# Mutating an antibody against FMN reductase

The target is an NAD(P)H-dependent FMN reductase from the leotiomyceta fungi. Its site combines hydrophobic strands and neighboring helices with charged loops and the N-terminal tail.

Target sequence: MSTTTTTPVGIIICSQRSPRAGPQIAHWVKQALQDALTPEEAGTVTLNLIDLASWNLPMYDEPGIPSQITSVDEYAHEHTRRWSAEISSHDAFVFVTPQYNWGYPASVKNAIDYLYHEWSSKPALIVSYGGHGGVKAAEQLRQVLLGVRMYPVDRSVALTFPGREFMVQAARGRELGLN

Starting antibody Fv: VH: EVQLVESGGGLVQPGGSLRLSCAASGFTFSIFKMNWVRQAPGKGLEWVGEIQIKIRGYTTHYAESVKGRFTISRDDSKNSLYLQMNSLKTEDTAVYYCARLLMGAPPGENENDQETPWGQGTTVTVSS VL: DIVMTQTPLSLSVTPGQPASISCKSSQSLRLLELMTGLNWVLQKPGQSPQRLIYEVSKRASGVPDRFSGSGSGTDFTLKISRVEAEDVGVYYCMQLLRGTTFGQGTKLEIK

All structures and binding effects described here are computed, not measured. Antibody residues carry HC (heavy chain) or LC (light chain), and unprefixed residues are the target's. Numbering is sequential along each chain. The parent is the best design so far.

## 1. HC Arg56 and LC Leu32

What happens with HC p.Arg56Trp in CDR-H2 and LC p.Leu32Met in CDR-L1?

Result: The mutant ranks far lower, so the parent stays. In the parent, HC Arg56 hydrogen-bonds to the backbone of His117, Glu118 and Ser120, despite the positive Lys122 nearby, while LC Leu32 rests against helical Leu33 and Leu37. Tryptophan probably cannot reproduce arginine's spread of hydrogen bonds, but the mutant cannot be placed reliably, and neither mutation is tested alone.

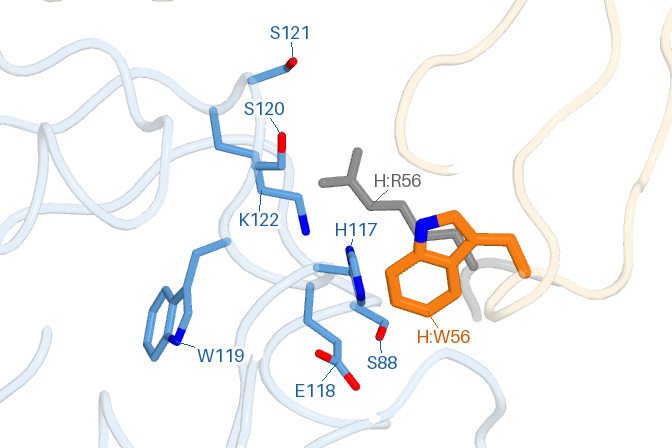
HC p.Arg56Trp near His117, Glu118 and Ser120, with the old side chain gray, the new orange and target residues blue. The close-ups each come from a single predicted structure, whose polar contacts are dashed; only those that persist from model to model count as bonds in the text.

## 2. LC Arg30 and LC Leu32

How does CDR-L1 respond to LC p.Arg30Trp with LC p.Leu32Asp?

Result: This is a much poorer predicted binder. LC Trp30 trades a salt bridge with Glu41 for packing against Leu37, Glu41 and Val45. LC Asp32 holds no stable contact, and LC Met35 loses Tyr151. A short, charged side chain plausibly suits the leucine patch badly.

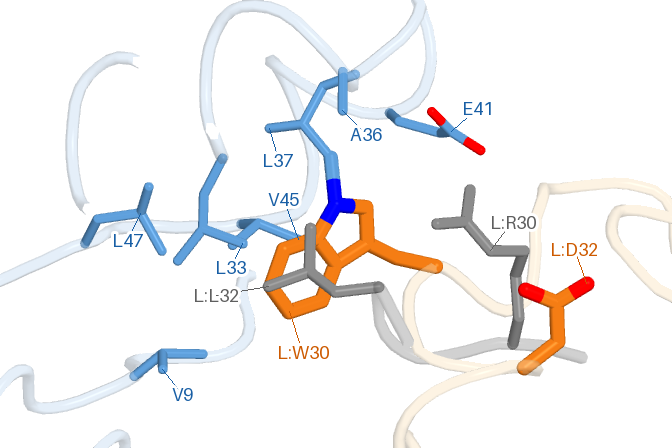
LC p.Arg30Trp and LC p.Leu32Asp beside Leu33, Leu37, Glu41 and Val45.

## 3. HC Pro106 and LC Arg30

What about HC p.Pro106Asp in CDR-H3, together with LC p.Arg30Asn?

Result: The ranking hardly moves, and the parent remains. HC Asp106 forms a salt bridge with Arg149 where proline had no lasting contact, while LC Asn30 gives up the bridge to Glu41. Gain and loss may cancel.

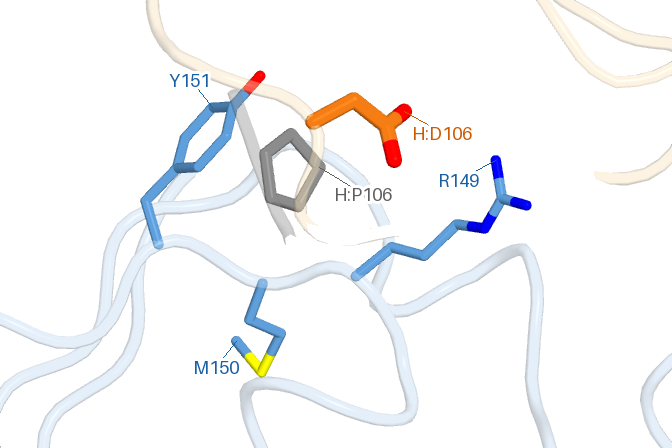
HC p.Pro106Asp with Arg149 and Tyr151.

## 4. HC Arg56 and LC Arg30

Where do HC p.Arg56Lys and LC p.Arg30Tyr leave the design?

Result: It ranks about level with the parent, which is kept. HC Lys56 lies against Glu118 and hydrogen-bonds to Ser120's backbone and side chain, perhaps partly replacing arginine. LC Tyr30 only grazes Glu41. The antibody also shifts, rearranging CDR-L1 packing and blurring the comparison.

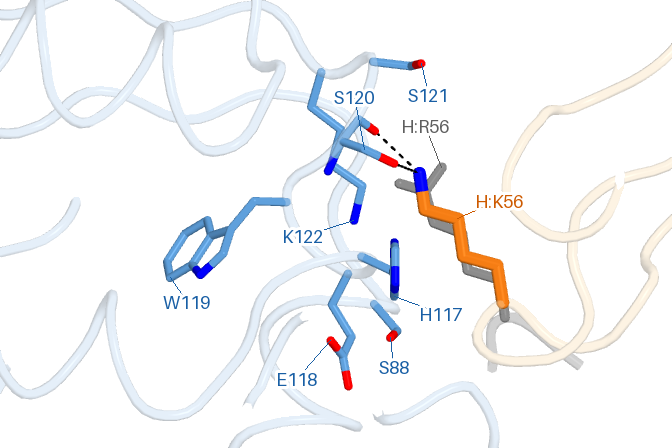
HC p.Arg56Lys among Glu118, Ser120 and Lys122.

## 5. HC Leu102 and LC Leu32

What follows from two hydrophobic swaps, HC p.Leu102Ile in CDR-H3 and LC p.Leu32Phe?

Result: Predicted binding is essentially unchanged, and neither is adopted. HC position 102 merely brushes Tyr151 either way. LC Phe32 leaves Leu33 and Leu37 for Val9 on a strand, apparently exchanging one nonpolar partner surface for another.

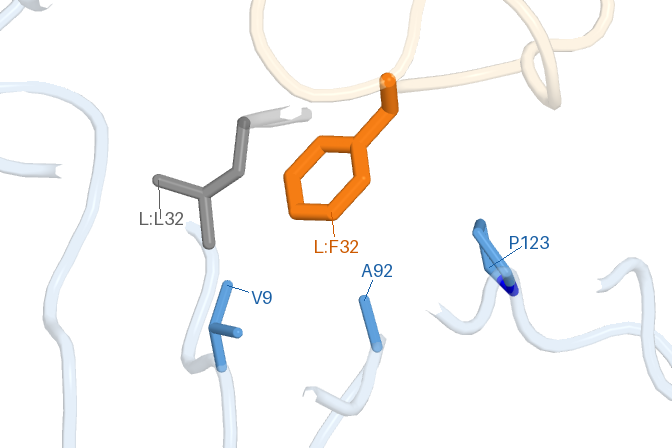
LC p.Leu32Phe near Val9, Ala92 and Pro123, with the parent overlaid on the mutant's pose.

## 6. HC Ile31 and LC Leu34

How do two smaller side chains fare, HC p.Ile31Val in CDR-H1 and LC p.Leu34Val in CDR-L1?

Result: The calculation has no clear preference, so the parent stands. HC Val31 retains isoleucine's contact with His117. LC Val34 meets Val153 instead of the strand from Pro123 to Leu125, and neighboring contacts with Leu37 and Tyr151 disappear. This patch seems to tolerate some repacking.

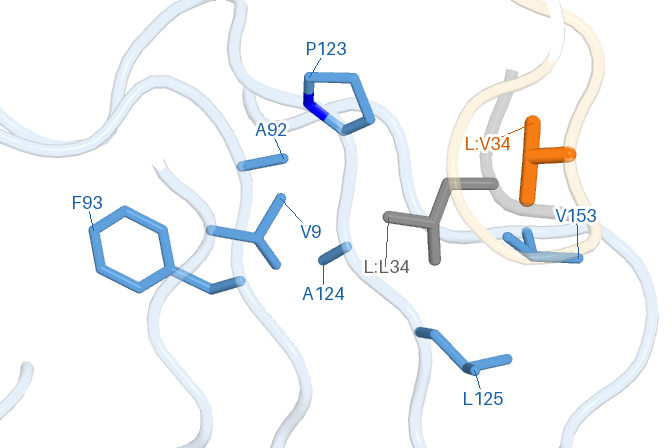
LC p.Leu34Val with Pro123, Ala124, Leu125 and Val153.

## 7. HC Leu102 and LC Leu32

What if HC p.Leu102Ile comes with LC p.Leu32Glu?

Result: The mutant is a comparable predicted binder and is not carried forward. HC Ile102 stays peripheral, while LC Glu32 preserves the packing against Leu33 and Leu37. Glutamate has one more methylene than aspartate, which may supply nonpolar contact while holding the charge farther out. Added hydrogen bonds from HC Arg56 and LC Arg98 could also compensate.

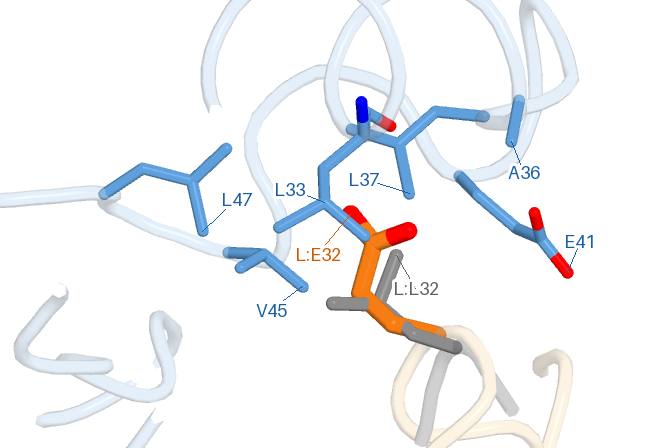
LC p.Leu32Glu beside Leu33 and Leu37.

## 8. HC Asp113 and LC Leu34

What does HC p.Asp113Gln in CDR-H3 do alongside LC p.Leu34Val?

Result: It ranks much like the parent, which continues. HC position 113 has no persistent target contact before or after. LC Val34 again exchanges the strand for Val153, supporting the idea that a smaller hydrophobe is tolerated.

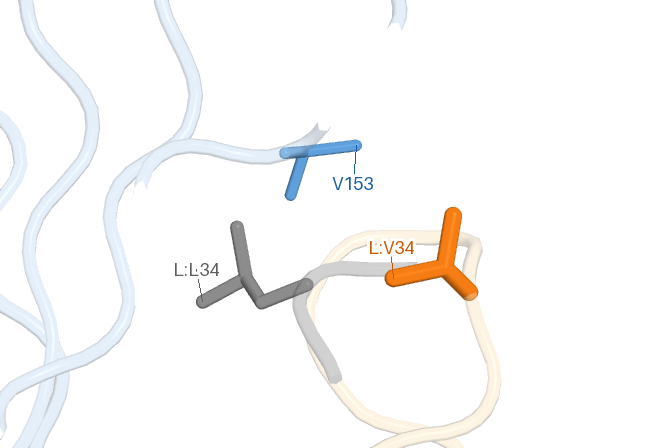
LC p.Leu34Val by Val153, with the parent superimposed on the mutant's pose.

## 9. HC Arg56 and LC Arg30

How does HC p.Arg56Lys fare with LC p.Arg30Gln?

Result: The pair is predicted to impair binding and is dropped. HC Lys56 loses arginine's backbone hydrogen bonds yet stays near Lys122, and LC Gln30 scarcely reaches Glu41. Unlike in mutant 4, lysine makes no bonds to Ser120, which may explain the difference.

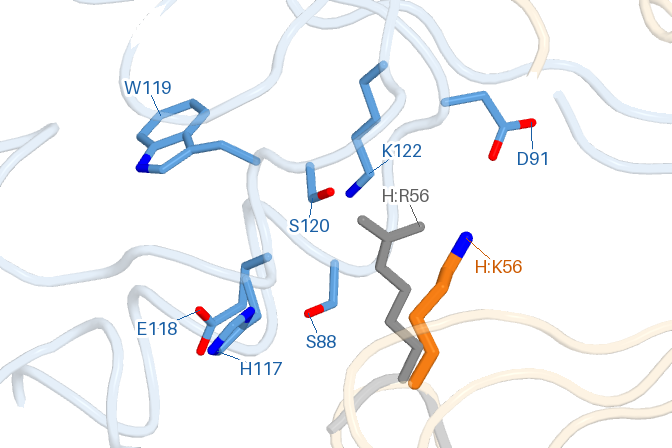
HC p.Arg56Lys near Glu118, Ser120 and Lys122.

## 10. HC Pro106 and LC Leu32

What should we expect from HC p.Pro106Trp and LC p.Leu32Asn?

Result: The calculation strongly disfavors them. No dependable binding arrangement emerges, so new contacts cannot explain why. Short, polar asparagine may forfeit the packing on Leu33 and Leu37, though added bulk in CDR-H3 could also matter.

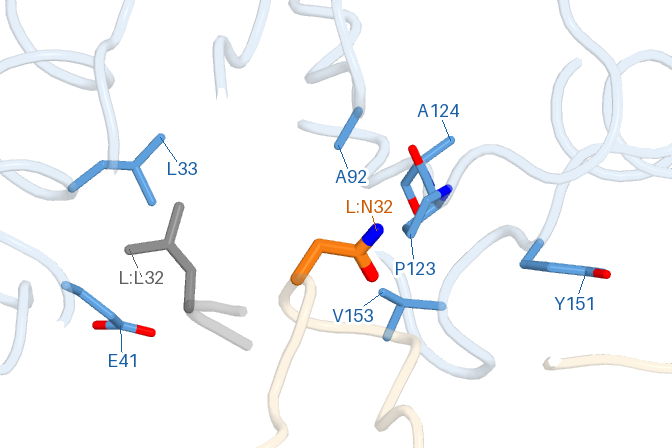
LC p.Leu32Asn near Leu33, Glu41 and Pro123, with the mutant laid onto the parent's pose.

## 11. HC Arg56 and LC Leu32

And HC p.Arg56Val combined with LC p.Leu32Asp?

Result: Predicted binding is severely impaired. The modelled complex is too uncertain to read. Valine's side chain cannot donate arginine's hydrogen bonds, and aspartate lacks leucine's nonpolar surface, so either could be responsible.

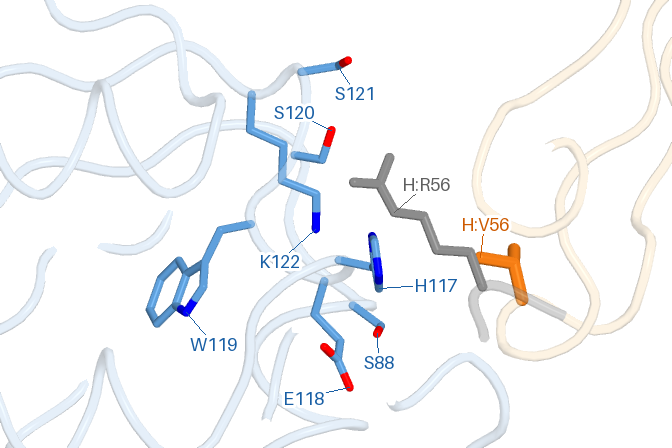
HC p.Arg56Val near His117, Glu118 and Ser120, with the mutant placed on the parent's pose.

## 12. HC Pro107 and LC Leu32

Where does HC p.Pro107Ile in CDR-H3 rank when joined by LC p.Leu32Asn?

Result: Far lower, leaving the starting design as parent. HC Pro107 has no consistent contact to lose, and the mutant again lacks a trustworthy placement. Asparagine or aspartate at LC position 32 accompanies a large drop with every partner mutation, which implicates them without isolating them.

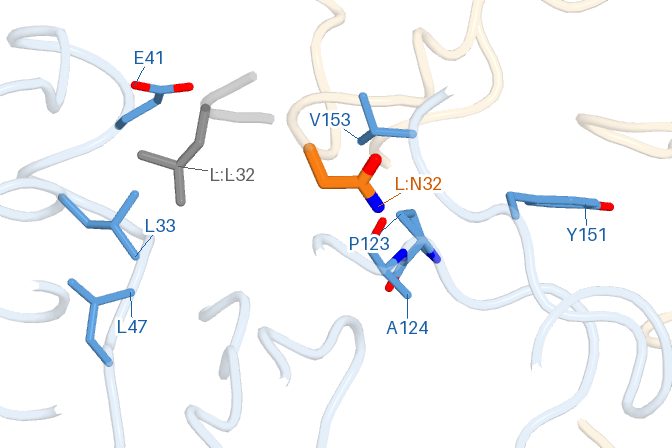
LC p.Leu32Asn near Leu33, Glu41 and Leu47, with the mutant overlaid on the parent's pose.

## 13. HC Ile31 and LC Leu97

What comes of HC p.Ile31Asp plus LC p.Leu97Phe in CDR-L3?

Result: The mutant is a better predicted binder and becomes the parent. HC Asp31 replaces packing on His117 with a salt bridge to Arg149. LC Phe97 reaches Met1, where leucine had no steady partner, and aromatic rings generally pair well with methionine. HC Lys54 also gains Thr70, and LC Arg98 hydrogen-bonds to Thr7. Either mutation, or both, may account for the gain.

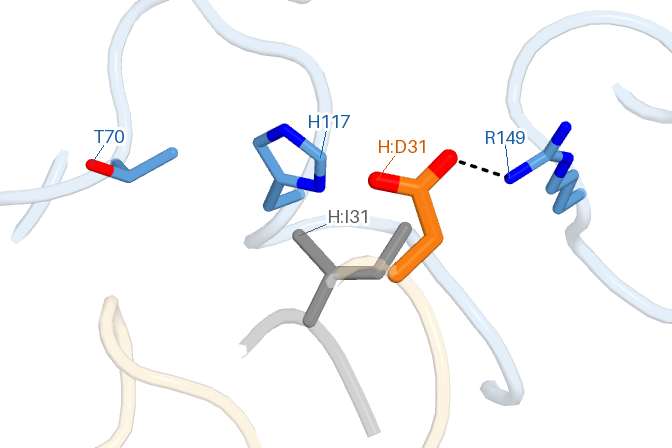
HC p.Ile31Asp with Thr70, His117 and Arg149.

## 14. LC Arg30 and LC Phe97

What happens with LC p.Arg30Gln and the reversion LC p.Phe97Leu?

Result: This mutant ranks lower, so neither mutation is kept. The Glu41 salt bridge and the ring's Met1 contact both vanish, while LC Met35 takes over some strand packing from LC Leu34. Both losses may count, although other mutants lose that bridge without falling in rank.

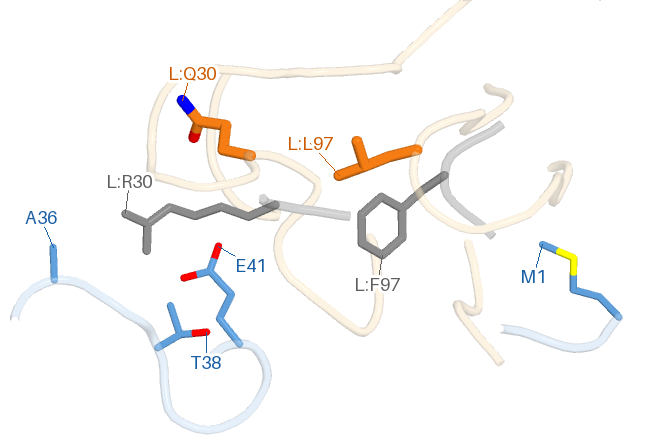
LC p.Arg30Gln and LC p.Phe97Leu with Glu41 and Met1.

## 15. LC Gly37 and LC Gly99

What about replacing two glycines, through LC p.Gly37Phe in CDR-L1 and LC p.Gly99Leu in CDR-L3?

Result: Together they are predicted to improve binding, and both are kept. LC Phe37 nestles against Met1 and Pro123 from a previously unengaged position. LC Leu99 packs against Thr3, which glycine only skimmed. LC Met35 gains Pro123, while HC Pro107 loses a contact it makes with Arg149 in this parent. The larger side chains probably fill space around the tail, though their shares cannot be separated.

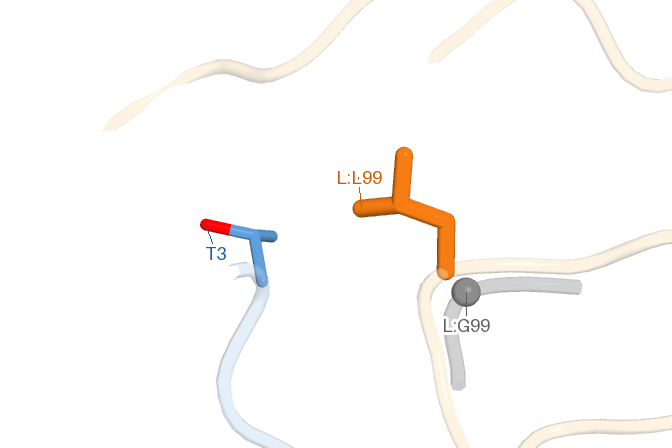
LC p.Gly99Leu beside Thr3.

## What does this target want?

The best design is mutant 15, carrying HC p.Ile31Asp, LC p.Gly37Phe, LC p.Leu97Phe and LC p.Gly99Leu. It ranks far higher than the start, with a confidently predicted interface.

Final sequence: VH: EVQLVESGGGLVQPGGSLRLSCAASGFTFSDFKMNWVRQAPGKGLEWVGEIQIKIRGYTTHYAESVKGRFTISRDDSKNSLYLQMNSLKTEDTAVYYCARLLMGAPPGENENDQETPWGQGTTVTVSS VL: DIVMTQTPLSLSVTPGQPASISCKSSQSLRLLELMTFLNWVLQKPGQSPQRLIYEVSKRASGVPDRFSGSGSGTDFTLKISRVEAEDVGVYYCMQLFRLTTFGQGTKLEIK

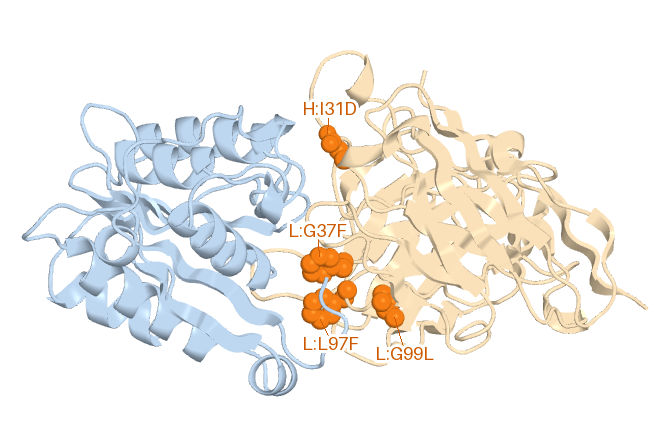
The final complex, with the target pale blue, the antibody pale orange and side chains differing from the start as orange spheres.

The predictions favor a hydrophobic center, with LC Leu32 against Leu37, and LC Leu34 and LC Met35 on the Pro123 strand. Around the target's tail they favor aromatic LC Phe37 and LC Phe97 at Met1, and LC Leu99 at Thr3. Polar partners complete the interface: acidic HC Asp31 for Arg149, basic LC Arg30 for Glu41, and HC Arg56 donating hydrogen bonds to the backbone around Glu118.

Because mutations come in pairs, individual preferences remain inferences. The calculations argue most consistently against short polar side chains at LC position 32. They also caution against removing the hydrogen bonds at HC position 56, and against glutamine or tryptophan at LC position 30.